# Side-chain replacements in a minibinder for a carrot knottin

The target is the knottin scorpion toxin-like domain-containing protein from Daucus carota subsp. sativus.

Target sequence: MAKSLYFYLIVALLYFSGTMSEVDAQKRCIKTLDPNNCVLSSCKQTCFTQYKGNGVCIAKSGGQSYRCDCVYNCGEELSPL

Starting binder sequence: SIFQAVVDILNANPDSEEVFLKVLYFLTYQINDSESNPDVLKALKKMVSKLSKKQIEKIIKTFKKYLDDQGAKEYEEKLLALLN

Folding the sequences together gives this model.
């Protein structure tokens, strides 16, 4: 039963995308790098160089275009590699 | 662990498109991170081994729905490789 409280906290973390307890949870942020166009190799490269993150091309509503989203750790916006 | 929490959420929400999309963002991040982090790789393999075939198929379907063709193929291949 105590585990159900932890379950709700974990669901809330996934649902709110990077909302974390202050103590020690990794935070994940999503930044849209290009809302109208996505070339996967460029999206990955830009996301890595700017945020040390992982870039993905995500289909937009209405269908046939993709946005470049960068998933990264909040507060680590630039890394030397 | 966050990996066990993802298993629990997928078990509790077998048909939620919103949950599977959030899992897509989680998995694509963790699969990429696992390429340079053996602790993440180990945790990710453990997590994937706990998922049913139906759950894996729905994750792949979510990749195909939301990712471009190249990304969907890349992450399907990488996900299935974790089952080995």
């Amino acid at each position: 039963m105590a585990k159900s409280l932890y379950f709700y906290l974990i669901v809330a973390l996934l649902y709110f995308s990077g909302t974390m307890s202050e103590v020690d949870a990794q935070k994940r942020c999503i930044k849209t790098l290009d809302p109208n166009n996505c070339v996967l190799s460029s999206c990955k490269q830009t996301c890595f160089t700017q945020y040390k993150g992982n870039g993905v091309c995500i289909a937009k509503s209405g269908g046939q275009s993709y946005r470049c989203d960068c998933v990264y750790n909040c507060g680590e916006e630039l890394s030397p590699l | 662990s966050i990996f066990q929490a993802v298993v629990d959420i997928l078990n509790a929400n077998p048909d939620s498109e919103e949950v599977f999309l959030k899992v897509l963002y989680f998995l694509t991040y963790q699969i990429n991170d696992s390429e340079s982090n053996p602790d993440v790789l180990k945790a990710l393999k453990k997590m994937v081994s706990k998922l049913s075939k139906k759950q894996i198929e729905k994750i792949i379907k979510t990749f195909k729905k939301y990712l471009d063709d190249q990304g969907a193929k890349e992450y399907e291949e990488k996900l299935l490789a974790l089952l080995n």

All structures and binding effects described here come from computational prediction, not from laboratory measurement.

## K22D/N32D/D68I

Carrying K22D/N32D/D68I, the binder is predicted to be weaker than the starting design. Originally, binder Asn32 in helix 2 hydrogen-bonds to target Asn54, loop residue Asp68 lies against target Cys57 and Tyr66, and Lys22 has no steady partner. The variant cannot be placed reliably, and no single replacement can be blamed. The starting sequence remains the working design.

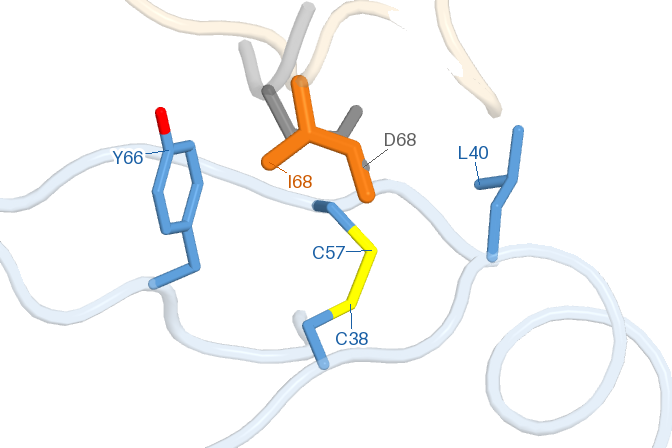
D68I beside target Cys38, Leu40, Cys57 and Tyr66, with the old side chain gray, the new one orange and target residues blue. The close-ups each come from a single predicted structure, whose polar contacts are dashed; some don't hold up in repeat predictions, and the text doesn't count them.

## V6M/K22Q/Y25D

One would expect the V6M/K22Q/Y25D variant to bind more weakly than the working design. Binder Val6 and Lys22 make no lasting target contact, but Tyr25 rests on target Ile30, Ile58, Asp69 and Val71 and hydrogen-bonds to Arg67 and Asp69. No dependable pose emerges. A short, charged aspartate probably suits that largely hydrophobic patch poorly, though its effect is not isolated.

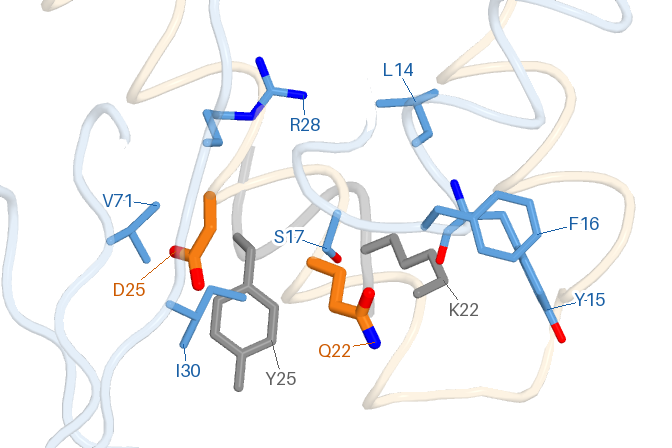
Y25D and K22Q laid onto the earlier pose, with target residues including Arg28, Ile30 and Val71.

## L67M

The predicted consequence of L67M is essentially unchanged binding. Binder Leu67, in a loop, only grazes target Val56, Cys57, Ile58 and Tyr66. The flexible methionine settles against Val56, while the pose shifts and binder Tyr29 loses its hydrogen bond to target Asn73. These changes may cancel, or both may matter little. Leucine is kept.

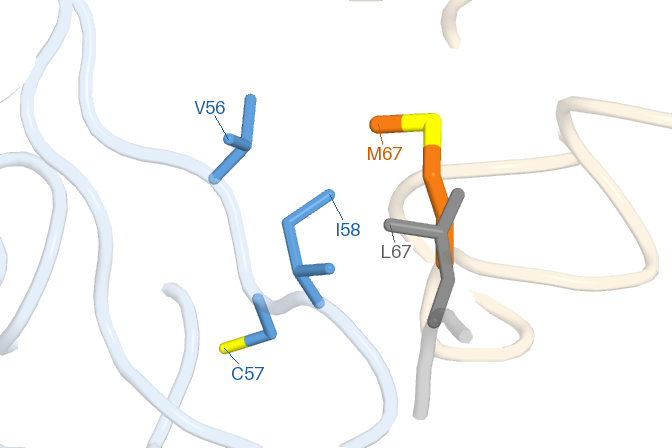
L67M with target Val56, Cys57 and Ile58.

## I2E

With I2E in place, the binder is predicted to outperform the working design by a wide margin. Binder Ile2, in helix 1, has no steady target contact, whereas glutamate forms a salt bridge with Arg28 on a target strand. It also comes near target Asp24, but the attraction apparently outweighs that repulsion. Elsewhere, binder Leu67 now sits against target Val56. This variant becomes the working design.

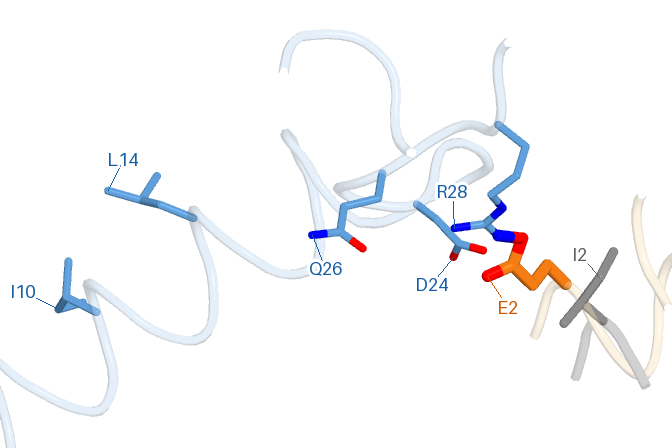
I2E with target residues including Asp24, Gln26 and Arg28.

## Y29F/N32E/D68M

For Y29F/N32E/D68M, predicted affinity falls sharply. In the working design, binder Tyr29 lies against target Arg28, Val71 and Tyr72 and hydrogen-bonds to Asn73, while binder Asn32 touches target Asn54. Binder Asp68 meets target Cys57 and Tyr66, with a backbone hydrogen bond to the cysteine. The variant removes a hydroxyl and alters charge at separate sites; without a reliable pose, their contributions cannot be untangled.

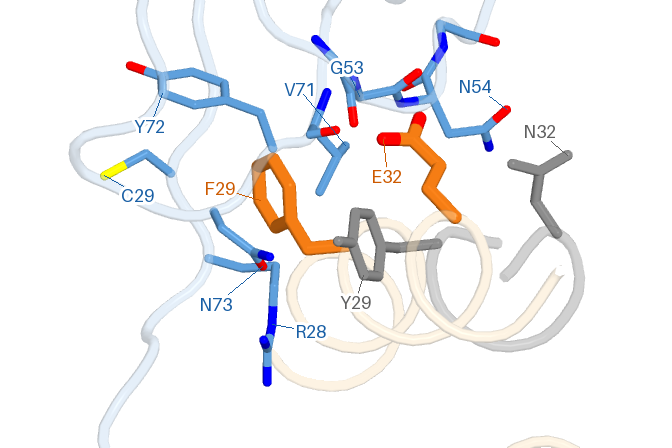
Y29F and N32E laid onto the earlier pose, with target residues including Arg28, Asn54, Val71, Tyr72 and Asn73.

## T28L/Y29D/N32L

Carrying T28L/Y29D/N32L, all in helix 2, the binder is expected to be far weaker than the working design. Binder Thr28 leans on target Val56 and makes a backbone hydrogen bond to Asn54; leucine merely brushes Val56. Binder Leu32 still touches Asn54. Binder Asp29 keeps target Val71 and gains a salt bridge to Arg28 and a hydrogen bond to Asn54, but gives up Tyr72 and Asn73.

The pose also shifts, separating binder Glu2 from target Arg28 and binder Leu67 from target Val56, and breaking the backbone bond between binder Asp68 and target Cys57. The new polar contacts seem a poor trade for those they displace.

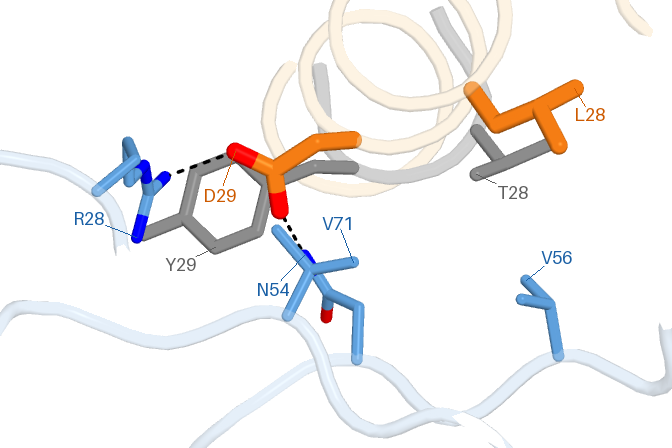
Y29D and T28L with target Arg28, Asn54, Val56 and Val71, the old binder laid onto the new pose.

## K65R/Y66W/L67F

One would expect K65R/Y66W/L67F to bind much more weakly than the working design. In binder helix 4, Lys65 skims target Ala59 and Tyr66 pairs with it backbone to backbone; the following Leu67 rests on target Val56. The variant has no trustworthy pose. All three replacements add bulk, which could crowd this close approach to the target strand.

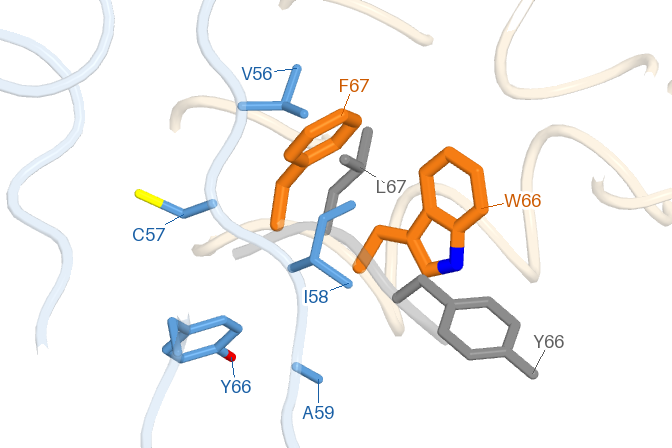
Y66W and L67F laid onto the earlier pose, with target Val56 through Ala59 and Tyr66.

## D33R

The modelled consequence of D33R is weakened binding. Binder Asp33, in helix 2, has no consistent partner on the target, and arginine only just reaches target Val23. So faint a contact does not explain the loss. The working design keeps its aspartate at this step.

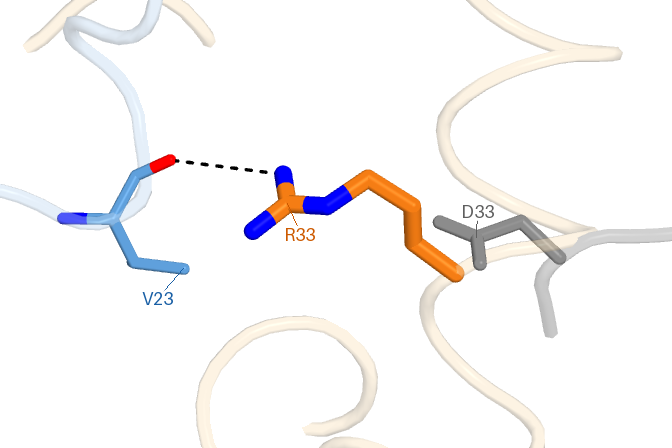
D33R with target Val23.

## T28Q/K65W/Q70Y

With T28Q/K65W/Q70Y in place, the binder falls far short of the working design in predicted binding. Beforehand, binder Thr28 engages target Asn54 and Val56, Lys65 lightly touches target Ala59, and Gln70 in helix 5 lies against target Leu40. Larger side chains may fit these places badly, but the complex is too uncertain to show which is responsible.

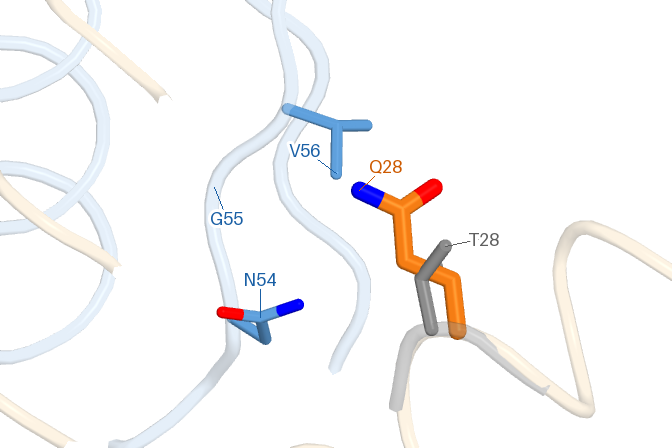
T28Q laid onto the earlier pose, with target Asn54, Gly55 and Val56.

## Y66W

Y66W alone sends predicted affinity steeply down. Binder Tyr66 holds target Ala59 through a backbone hydrogen bond that tryptophan could also make, so the contacts do not explain why the variant lacks a convincing pose. Perhaps the larger ring disturbs how helix 4 presents its backbone. This replacement could suffice to account for the K65R/Y66W/L67F result.

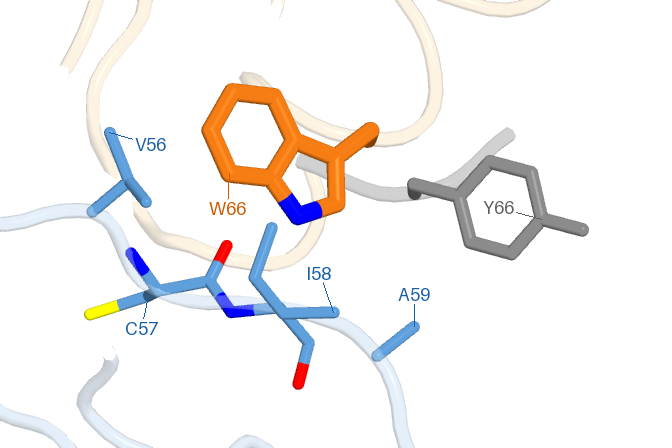
Y66W laid onto the earlier pose, with target Val56 through Ala59.

## Y29Q

Carrying Y29Q, the binder is predicted to be much weaker than the working design. Binder Tyr29 spreads across target Arg28, Val71 and Tyr72 and bonds to Asn73; with glutamine, the placement becomes uncertain. Glutamine can still form hydrogen bonds, which suggests that the broad aromatic surface is an important part of what is lost.

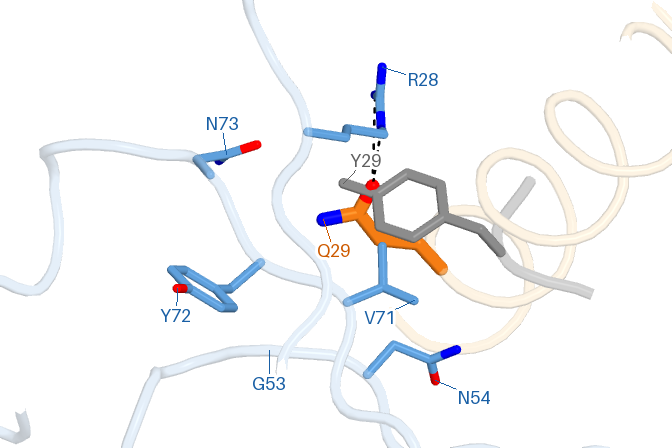
Y29Q with target residues including Arg28, Val71, Tyr72 and Asn73.

## Y25M

One would expect Y25M to bind far less tightly than the working design. Methionine is hydrophobic enough for target Ile30, Ile58 and Val71, but it lacks the flat ring of binder Tyr25 and cannot reproduce its hydrogen bonds to target Arg67 and Asp69. No reliable complex results, so hydrophobicity alone appears insufficient here.

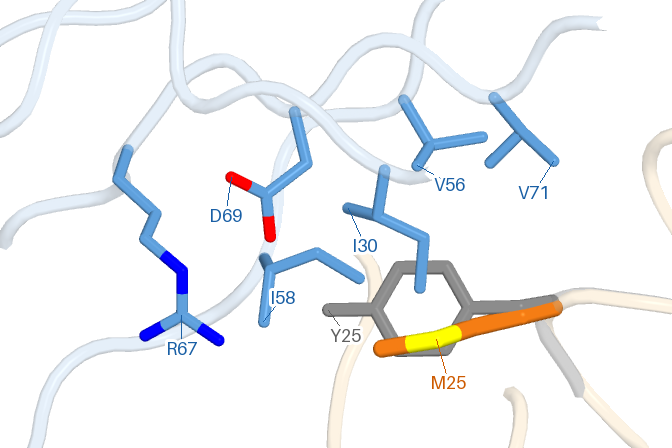
Y25M laid onto the earlier pose, with target residues including Ile30, Ile58, Arg67, Asp69 and Val71.

## Y25F/Y66V/D68W

The computed consequence of Y25F/Y66V/D68W is greatly weakened binding. Phenylalanine keeps the ring of binder Tyr25 but drops the hydroxyl suited to target Arg67 and Asp69. Valine and tryptophan replace the binder residues whose backbones pair with target Ala59 and Cys57. The pose is unresolved, and with these simultaneous changes the loss cannot be assigned to the hydroxyl.

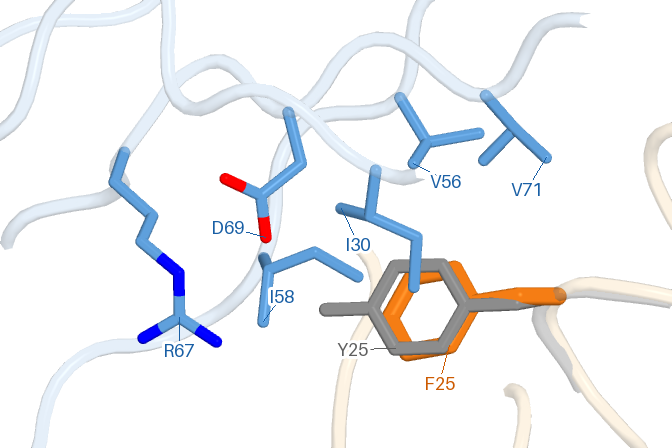
Y25F laid onto the earlier pose, with target residues including Ile30, Ile58, Arg67, Asp69 and Val71.

## F26Y/Q70R/E74L

With F26Y/Q70R/E74L in place, the binder is predicted to trail the working design badly. Binder Phe26 only grazes target Arg28, while Gln70 meets target Leu40 and Glu74 forms a salt bridge with target Lys44. Removing that acid and adding arginine could make helix 5 less welcoming to the lysine, although there is no dependable pose to support this reading.

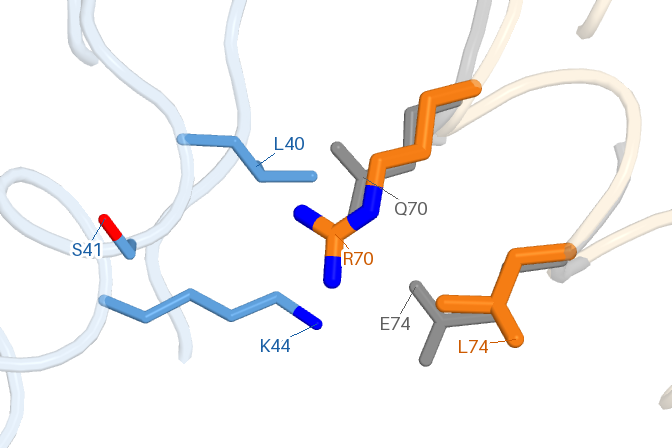
Q70R and E74L laid onto the earlier pose, with target Leu40, Ser41 and Lys44.

## Y75L

For Y75L, expected affinity is far lower. In the working design, binder Tyr75 in helix 5 hydrogen-bonds to target Asn54. A leucine side chain is shorter and has no polar group, and the variant finds no well-defined position. The lost bond, the lost ring or both may be responsible.

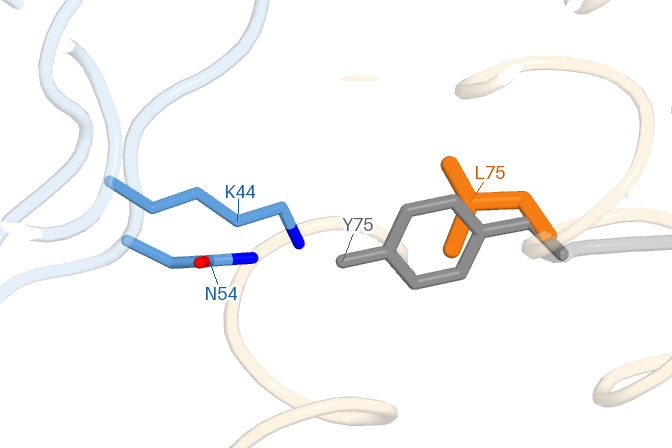
Y75L with target Lys44 and Asn54.

## Y29T

Carrying Y29T, the binder is modelled as far weaker than the working design. Threonine has a hydroxyl, but is probably too short to cover target Arg28, Val71 and Tyr72 as binder Tyr29 does, and its branched shape is less favorable in a helix. As with glutamine, the pose is uncertain, and tyrosine stays.

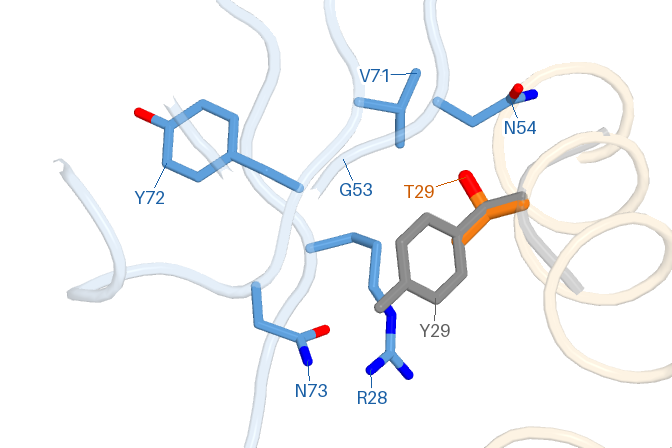
Y29T laid onto the earlier pose, with target residues including Arg28, Val71, Tyr72 and Asn73.

## N32E/D33R/D69P

One would expect N32E/D33R/D69P to bind more tightly than the working design. Binder Glu32 lies against target Asn54, as the asparagine did. Binder Arg33 brushes target Gln26, and binder Pro69 in helix 5 brushes target Tyr66, where neither aspartate had steady contact. Binder Phe26 settles onto target Arg28, while binder Tyr29 loses its hydrogen bond to target Asn73 and binder Glu74 its salt bridge to target Lys44.

These contacts do not clearly explain the gain. Proline may steady the start of helix 5, but no replacement can take individual credit, and D33R alone was unfavorable. All three are carried forward.

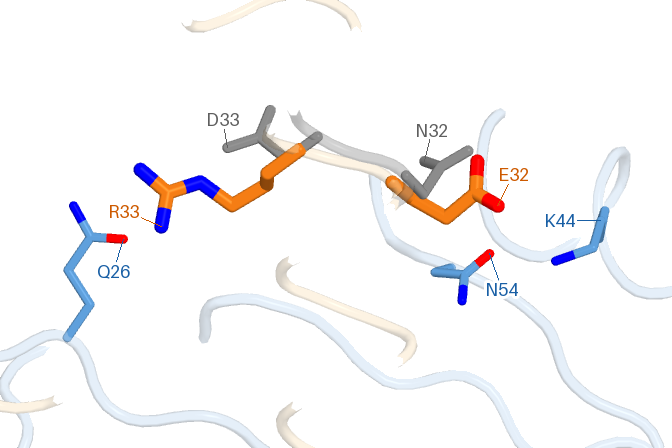
N32E and D33R with target Gln26, Lys44 and Asn54.

## I2E/N32E/D33R/D69P

The best design overall combines I2E/N32E/D33R/D69P. It has a confidently modelled interface and is predicted to bind far better than the starting design.

Its sequence: SEFQAVVDILNANPDSEEVFLKVLYFLTYQIERSESNPDVLKALKKMVSKLSKKQIEKIIKTFKKYLDPQGAKEYEEKLLALLN

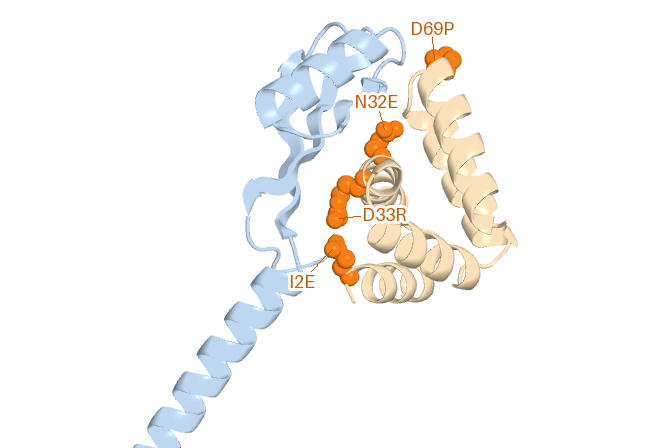
The whole complex, with the target pale blue, the binder pale orange and side chains that differ from the start as orange spheres.

## What this target wants from a binder

The predictions favor tyrosines at binder positions 25 and 29, facing the target's strands. Tyr25 offers a ring to target Ile30, Ile58 and Val71 and hydrogen bonds to Arg67 and Asp69. Tyr29 covers target Arg28, Val71 and Tyr72, while its bond to Asn73 appears dispensable. Glutamate at binder position 2, paired with target Arg28, gives the clearest individual gain.

Around target Asn54, the favored binder residues are Thr28, Glu32 and Tyr75, the last also hydrogen-bonding to target Lys44. Binder Tyr66 and Asp68 supply backbone bonds to target Ala59 and Cys57, with leucine or methionine between them against target Val56. Binder Phe26 and Gln70 add contact with target Arg28 and Leu40, respectively.

The predictions argue against nonaromatic replacements at binder positions 25, 29 and 75, tryptophan at 66, and D33R on its own. Larger residues at 28, 68 and 70 also deserve caution, though they appear only in combinations.